# Minibinder variants against a short-chain dehydrogenase

The target is a short-chain dehydrogenase from Gammaproteobacteria, possibly a single domain of it.

Target sequence: MRSQGRHYLITGASSGIGEALARELAAQGYDLALAARNLDRLEALARELADQFGNRVAALPLDVTDPAACQDTVSLAAHTLGSLDGVIANAGIALAGKAGGGHFERIQRTLDTNLTGAIACLDAATALFRQQGHGHLVAIASVAGKRGLPYAAAYSASKAGLIAYMESLQAELLGKGIDTTLILPGFIDTPLNRDMGKRPFLIDVERGAALIAKHVTKRSRSAYVPAWPWAILGRLLPHLPTFLIAKT

Starting minibinder: LHFDSIEEAYEVFSAIYDDLEERLEDKGDEEKLERLYEIFGAVFEDLRNGNSDSPLVEKALEFILEVIEQ

Here is the predicted structure of the unmutated complex.
């Protein structure tokens, strides 16, 4: 059955979790605005999904590191779809490297994309949803945001900041008709992490997207993906001694 | 393991207990379910008595990892 009033914007939609989530939600009857830097891939994906499912699917170019563009894109998504019910802040990068290794530009790009860029999209969406009196804010964070990991300091910091930001929104927006969903993935097989040496409890992107889509549709407050075993491990990570973390 | 308070430790172990119980019930693993009840029951009793540094917390961690690894 095609969803009426399920109009969602997805950032980072041209690859990885974002693309798989777009496919899953379109199959469930969502109308989608797909945002990412790679317009050619987005347009191809939007055509494919519209042809296959008959939904409204639009491609919008967006670099989330431009806050004005984030605001413009949220507005354009609402206009293009006729209304906007949700935003999935998924755009992100992972640039591994040792701390103090001489590549501050990678650190800055990680924070600008994963933290400031995600916040820019969420803030613009929050402003719209406050005016509407309804909406759904979804953030794709990480279990790496629950405990900083070696060689991923900037990534971990960006995801920890995003977790804290979403916790603040959840408290502030309670009872205001605006729902929030915090997704905490473990390792999902995407180009973002294929160069990593260890990816414990790895699941394929189609399974990951199906799980995330279920939580988006339910409007869960938060969820580890997959829940087994990340619901347990994610709760333990902040309490583990540093020497165990150092061995990962 | 380090916790800022007994209340925090109790919340963490309670959430883990619920997830382990569901998993072990789904698998029908009666032997590990009995061990879950015994190990975590002792942990909760120690926490109720104000002891978050108990050797029983280490035993619970070993059991958690054993279940996760199977």
């Amino acid at each position: 059955m095609r969803s009426q009033g399920r109009h969602y914007l997805i950032t980072g939609a041209s690859s990885g979790i974002g693309e798989a989530l777009a496919r899953e939600l379109a199959a469930q009857g969502y109308d989608l605005a797909l945002a990412a830097r790679n317009l050619d891939r987005l347009e191809a994906l939007a055509r494919e999904l519209a042809d296959q499912f008959g939904n409204r699917v639009a491609a919008l170019p967006l670099d989330v590191t431009d806050p004005a563009a984030c605001q413009d894109t949220v507005s354009l998504a609402a206009h293009t779809l006729g209304s906007l019910d949700g935003v999935i802040a998924n755009a992100g990068i992972a640039l591994a490297g040792k701390a103090g290794g001489g590549h501050f530009e990678r650190i800055q790009r990680t924070l600008d994309t994963n933290l400031t860029g995600a916040i820019a999209c969420l803030d613009a969406a929050t402003a719209l949803f406050r005016q509407q009196g309804h909406g759904h804010l979804v953030a794709i964070a990480s279990v790496a945001g629950k405990r900083g990991l070696p060689y991923a300091a900037a990534y971990s910091a960006s995801k920890a900041g995003l977790i804290a930001y979403m916790e603040s929104l959840q408290a502030e927006l309670l009872g205001k008709g605006i729902d929030t969903t915090l997704i905490l993935p473990g390792f999902i097989d995407t180009p973002l992490n294929r160069d990593m040496g260890k990816r414990p409890f790895l699941i394929d992107v189609e399974r990951g997207a199906a799980l995330i889509a279920k939580h988006v549709t339910k409007r869960s407050r938060s969820a580890y993906v997959p829940a087994w075993p990340w619901a347990i491990l994610g709760r333990l990570l902040p309490h583990l001694p540093t020497f165990l973390i150092a061995k990962t | 393991l380090h916790f800022d308070s007994i209340e925090e430790a109790y919340e963490v172990f309670s959430a883990i207990y619920d997830d382990l119980e569901e998993r072990l019930e789904d698998k029908g693993d009666e032997e590990k379910l009995e061990r879950l009840y015994e190990i975590f029951g002792a942990v909760f009793e120690d926490l109720r008595n104000g002891n978050s540094d108990s050797p029983l917390v280490e035993k619970a961690l070993e059991f958690i990892l054993e279940v996760i690894e199977q």

All structures and binding outcomes here are computed predictions, not experimental measurements.

## Leu1→Tyr + Phe3→Tyr

Both residues sit in the binder's N-terminal loop. Leu1 rests against the target's His239 and Leu240, and Phe3 against His239. Flag on this pair: a large predicted loss of affinity.

The variant cannot be placed reliably on the target, so there are no new contacts to read. Tyrosine adds bulk at position 1 and a hydroxyl at both positions, which may suit this spot poorly, but neither substitution can be blamed separately. The starting design stays.

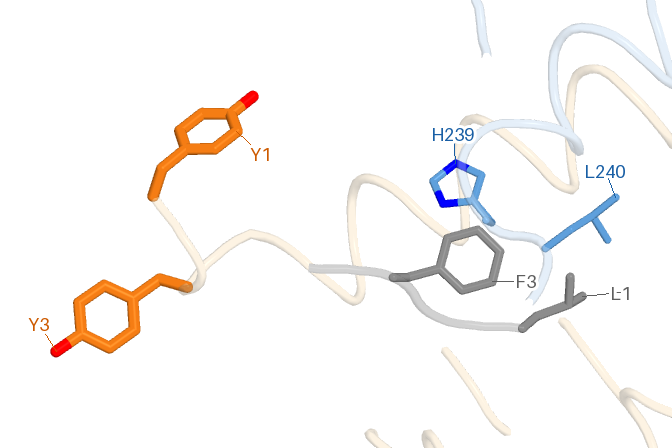
Leu1→Tyr + Phe3→Tyr laid onto the earlier design's pose near target His239 and Leu240, with old side chains gray, new ones orange and target residues blue. The close-ups each come from a single predicted structure, whose polar contacts are dashed; a bond that most other predictions lack is treated as absent in the text.

## Ile16→Phe + Ile68→Phe

Ile16, in the binder's helix 1, contacts target Ile232 and Leu236. Ile68, in helix 3, nestles among target Phe201, Trp228, Pro229, Ile232 and Leu233. Under these substitutions, predicted affinity drops sharply.

Again no trustworthy binding arrangement emerges. Phenylalanine is hydrophobic like isoleucine, but its rigid ring may be too large at one or both sites. Neither is kept.

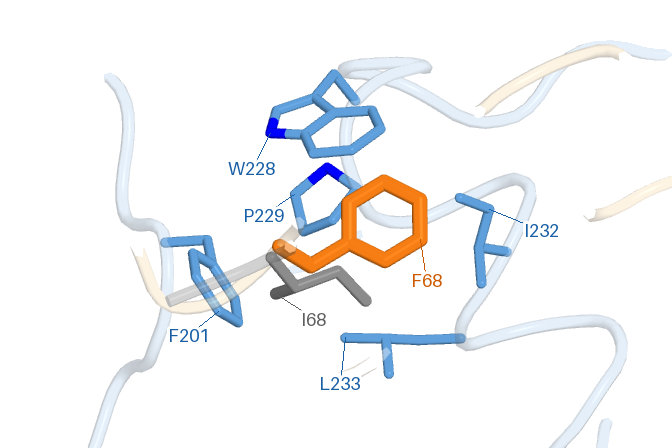
Ile68→Phe laid onto the earlier design's pose, with target Phe201, Trp228, Pro229, Ile232 and Leu233.

## Glu62→Ala

Glu62, in the binder's helix 3, has no persistent contact with the target. In silico, this variant's affinity is on par with the best design so far.

Ala62 also stays clear of the target, so the lost charge probably has little role in binding. Glu62 is retained.

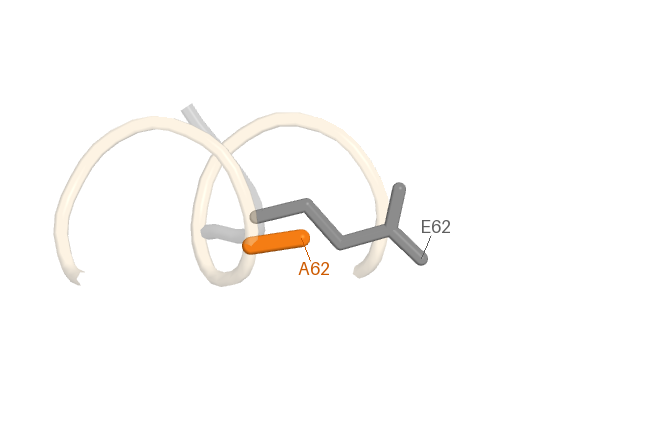
Glu62→Ala, with no target residue close enough to draw.

## Asp19→Asn

Asp19, in the binder's helix 1, lies against target Ile232 and forms a salt bridge with target Arg235. Flag on Asp19→Asn: a predicted affinity gain.

Asn19 keeps the Ile232 contact and gives up the salt bridge. A neutral amide may be easier to bury beside a hydrophobic residue than a carboxylate, and an exposed salt bridge often contributes little. Asn19 is carried forward.

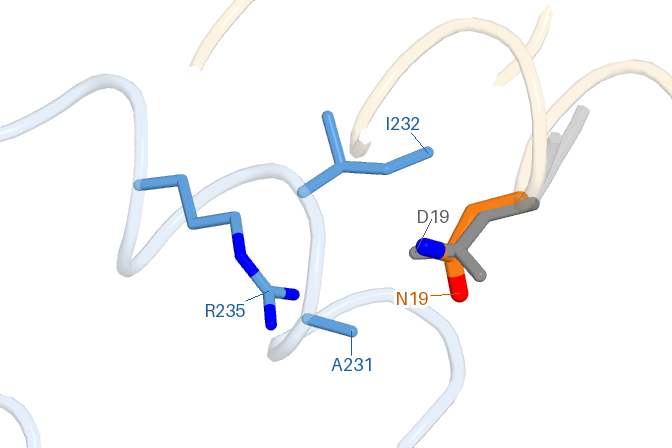
Asp19→Asn beside target Ala231, Ile232 and Arg235.

## Arg23→His + Glu69→Phe

Arg23, in the binder's helix 1, leans on target Trp228. Glu69, near the end of helix 3, makes no lasting target contact. Under this pair, modelled affinity moves upward.

His23 still meets Trp228, and Phe69 now reaches target Phe201. The added aromatic contact is a plausible source of the gain, although the histidine ring could also suit Trp228, and their shares are unresolved. Both are carried forward.

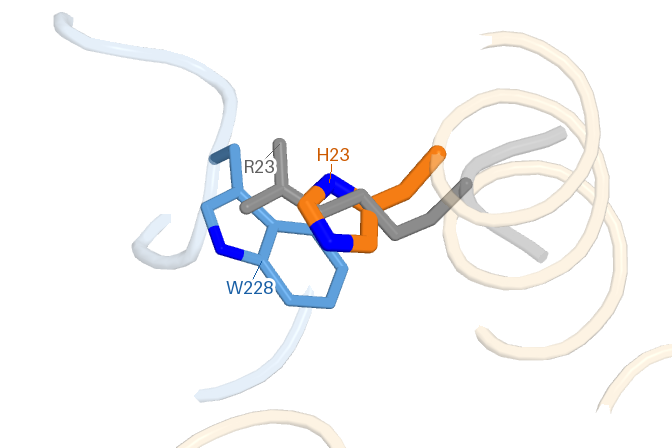
Arg23→His beside target Trp228.

## Leu20→Ile + Phe69→Leu

The binder's Leu20, in helix 1, contacts target Trp228 and Ile232, while Phe69 contacts target Phe201. The variant's computed affinity declines relative to the best design so far.

Ile20 keeps the same partners, but Leu69 only grazes Phe201. The smaller side chain may lack the reach, or the β-branched isoleucine may sit less comfortably in helix 1. Leu20 and Phe69 stay.

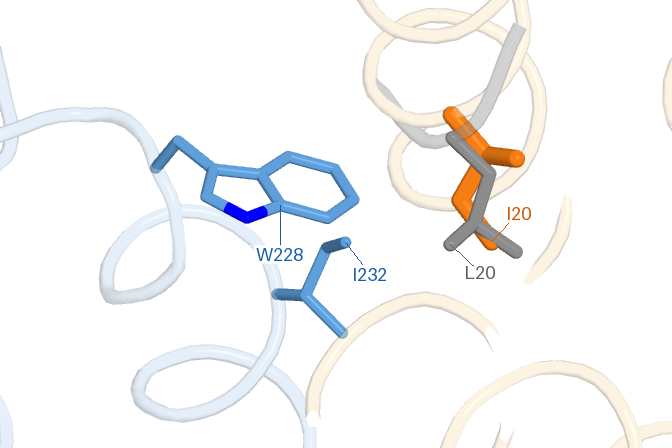
Leu20→Ile beside target Trp228 and Ile232.

## Ile68→Phe

This time the binder's Ile68 changes alone, within its cluster of target Phe201, Trp228, Pro229, Ile232 and Leu233. Flag on Ile68→Phe: a steep fall in predicted affinity.

The binder no longer has a well-defined placement. This substitution is enough to do the damage, probably because the site fits isoleucine snugly and has no room for a ring. It could also account for the earlier result with Ile16→Phe, leaving that substitution's own effect unknown. Ile68 stays.

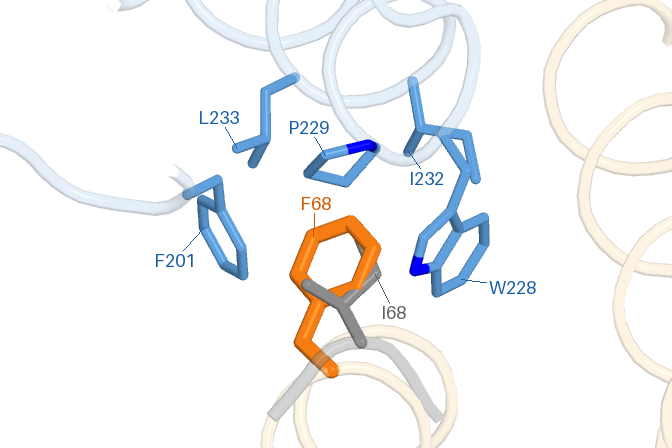
Ile68→Phe among target Phe201, Trp228, Pro229, Ile232 and Leu233.

## Glu8→Asp + Ile68→Phe

Glu8, in the binder's helix 1, touches target His239, and Ile68 occupies the hydrophobic site around target Trp228. Under these substitutions, expected affinity falls far below the best design so far.

The binding arrangement is once more uncertain. Phe68 does this by itself, so the variant shows only that the shorter Asp8 does not rescue it. Both are dropped.

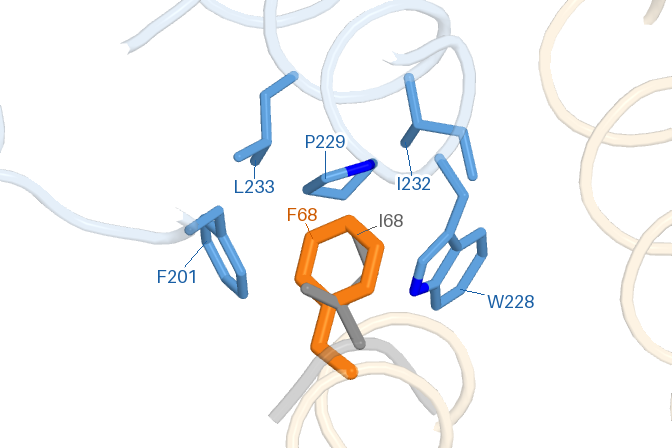
Ile68→Phe in the variant with Glu8→Asp, shown with target Phe201, Trp228, Pro229, Ile232 and Leu233.

## Leu1→Ile + Ile16→Leu

The binder's Leu1 contacts target His239 and Leu240, and its Ile16 contacts target Ile232 and Leu236. In silico, this variant's affinity is lower than that of the best design so far.

Ile1 holds His239 but loses Leu240 without finding another partner, while Leu16 keeps the contacts of Ile16. Both substitutions preserve size and hydrophobicity, so side-chain shape probably matters at one or both positions. Neither is kept.

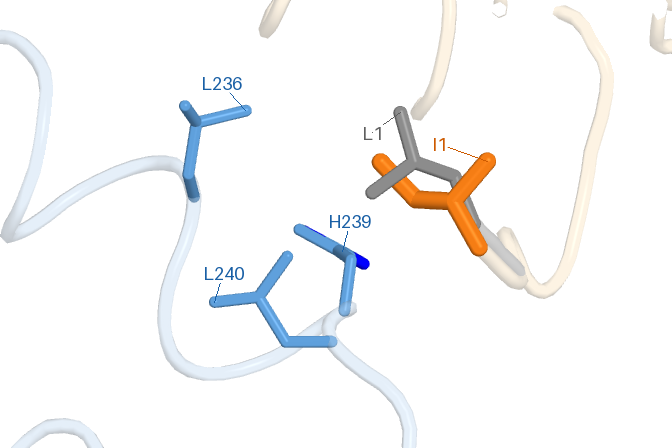
Leu1→Ile near target Leu236, His239 and Leu240.

## Ile64→Ala

Ile64, in the binder's helix 3, only brushes target Ile232 and Leu236. Flag on Ile64→Ala: a predicted affinity loss.

Ala64 has no stable contact with the target. Even light contact may help close the hydrophobic interface, and isoleucine may also support the packing of the binder's own helices. Ile64 stays.

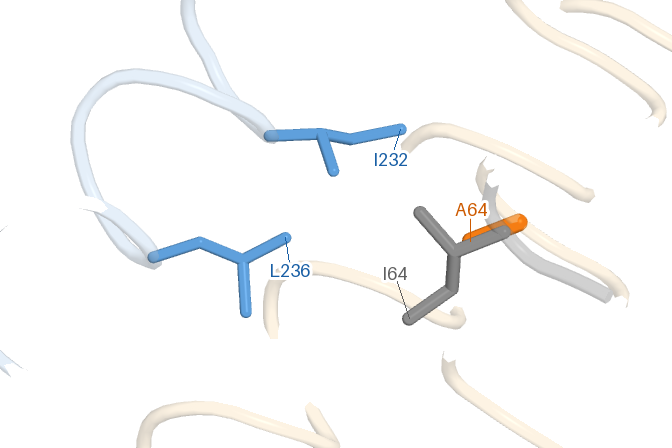
Ile64→Ala near target Ile232 and Leu236.

## Glu21→Lys

Glu21, in the binder's helix 1, does not regularly meet the target. Under Glu21→Lys, predicted affinity barely moves.

Lys21 finds no partner either, which probably explains why reversing the charge is tolerated. The design keeps Glu21.

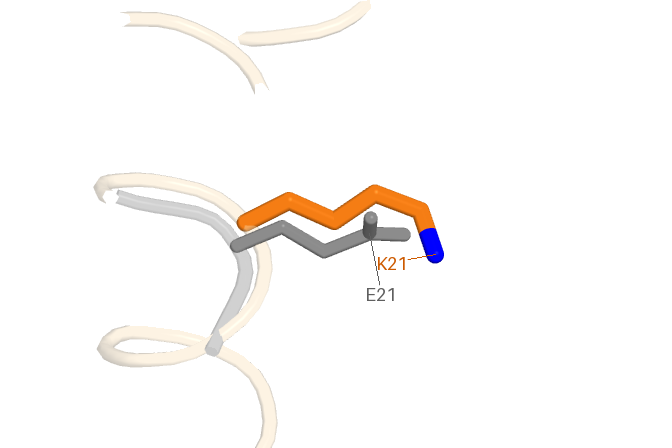
Glu21→Lys, with no target residue near enough to show.

## Phe3→Leu + Val67→Tyr

The binder's Phe3 rests on target His239, and Val67, in helix 3, on target Trp228. Computed affinity for this variant is far below the best design so far.

Leu3 and Tyr67 keep those partners. Elsewhere, binder Leu61 gains target Leu240 and binder Phe69 gains target Leu233, so the contacts do not explain the loss. Removing the ring at position 3 or crowding position 67 could be responsible. Both are dropped.

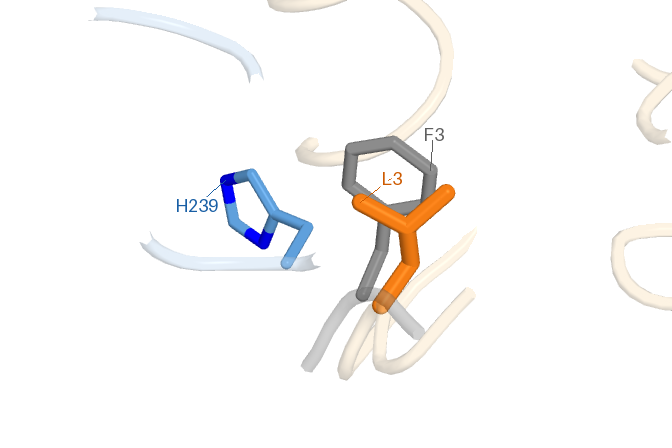
Phe3→Leu beside target His239.

## Leu1→Met

The binder's Leu1 lies against target His239 and Leu240. Flag on Leu1→Met: a gain in modelled affinity.

Met1 keeps His239 and trades Leu240 for target Leu236. In helix 3, binder Leu61 now meets Leu240, and Ile64 settles more firmly against Leu236. Methionine's flexible, unbranched chain may reach Leu236 while letting these neighbors fit better. Met1 is carried forward.

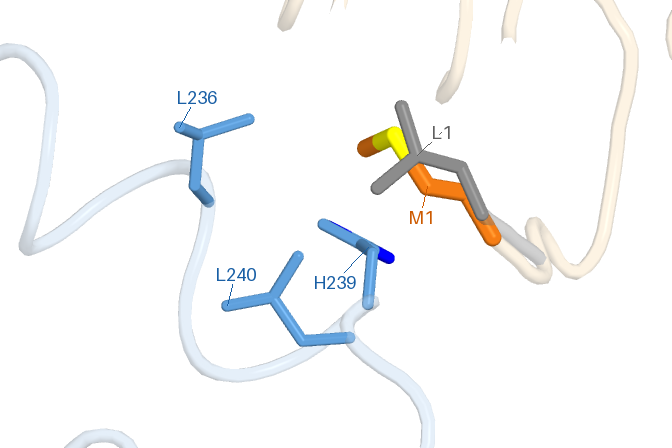
Leu1→Met near target Leu236, His239 and Leu240.

## Lys27→Arg

Lys27, in the binder's helix 1, has no consistent target contact. Under Lys27→Arg, expected affinity is essentially unchanged.

Arg27 keeps the positive charge and likewise stays off the target, so the interface probably sees little difference. Lys27 is retained.

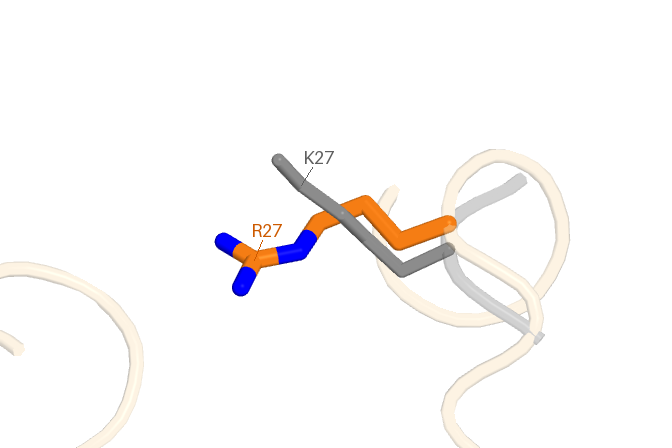
Lys27→Arg, with no target residue within drawing range.

## Tyr10→Arg + Asn19→Asp

Both positions are in the binder's helix 1, where Tyr10 makes no sustained target contact and Asn19 touches target Ile232. In silico, this variant's affinity roughly matches the best design so far.

Arg10 stays off the target. Asp19 keeps Ile232 and restores the salt bridge with target Arg235, while binder Met1 loses target Leu236. The bridge brings no net gain here, yet the earlier advantage of asparagine is not evident either. Arg10 may offset a cost, or the preference may depend on the rest of the design. Neither substitution is kept.

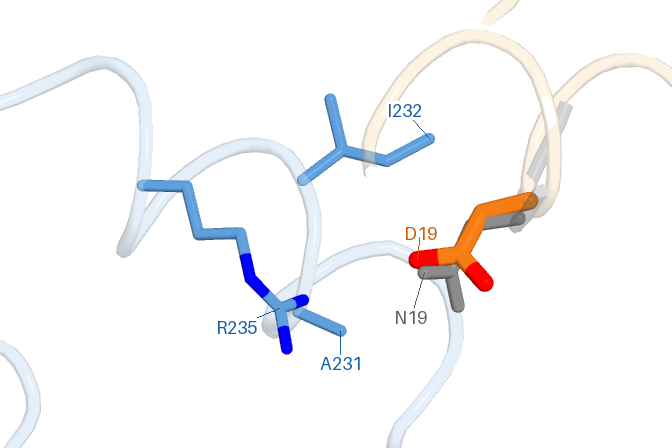
Asn19→Asp beside target Ala231, Ile232 and Arg235.

## What this target wants from a binder

The best design overall carries Leu1→Met + Asp19→Asn + Arg23→His + Glu69→Phe. It is predicted to bind far better than the starting design, and its interface is modelled with confidence.

Final sequence: MHFDSIEEAYEVFSAIYDNLEEHLEDKGDEEKLERLYEIFGAVFEDLRNGNSDSPLVEKALEFILEVIFQ

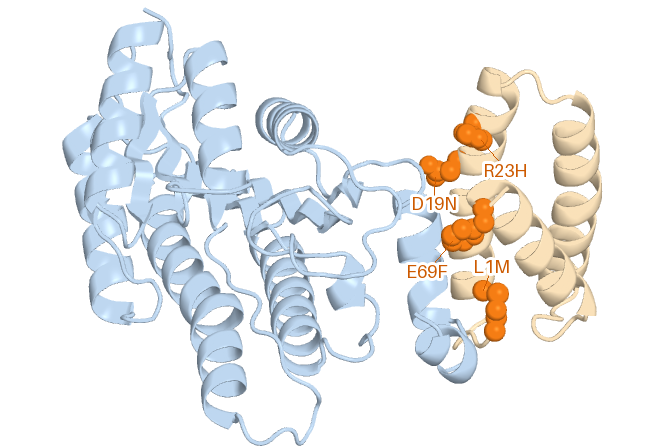
The final complex, with the target pale blue, the binder pale orange and side chains that differ from the start as orange spheres.

The predictions favor closely fitted hydrophobic side chains over the target's Trp228, Ile232, Leu233 and Leu236. Binder Ile68 sits at the heart of this patch, with Ile16, Leu20, Ile64 and Val67 covering more of it. At the edge, His23 on target Trp228 and Phe69 on target Phe201 are favored as a pair. Neutral Asn19 serves beside target Ile232, and a salt bridge to Arg235 appears dispensable.

At the other end, the binder's His2 hydrogen-bonds through its backbone to target His239, which binder Met1, Phe3, Glu8 and Val12 surround. The predictions favor flexible methionine at position 1, with binder Leu61 covering target Leu236 and Leu240.

They disfavor phenylalanine at binder position 68 most clearly, and alanine at 64 as well. Tyrosines at 1 and 3, Leu3 with Tyr67, Ile1 with Leu16, and Ile20 with Leu69 are disfavored as pairs. The substitutions tried at 21, 27 and 62, away from the interface, make little predicted difference.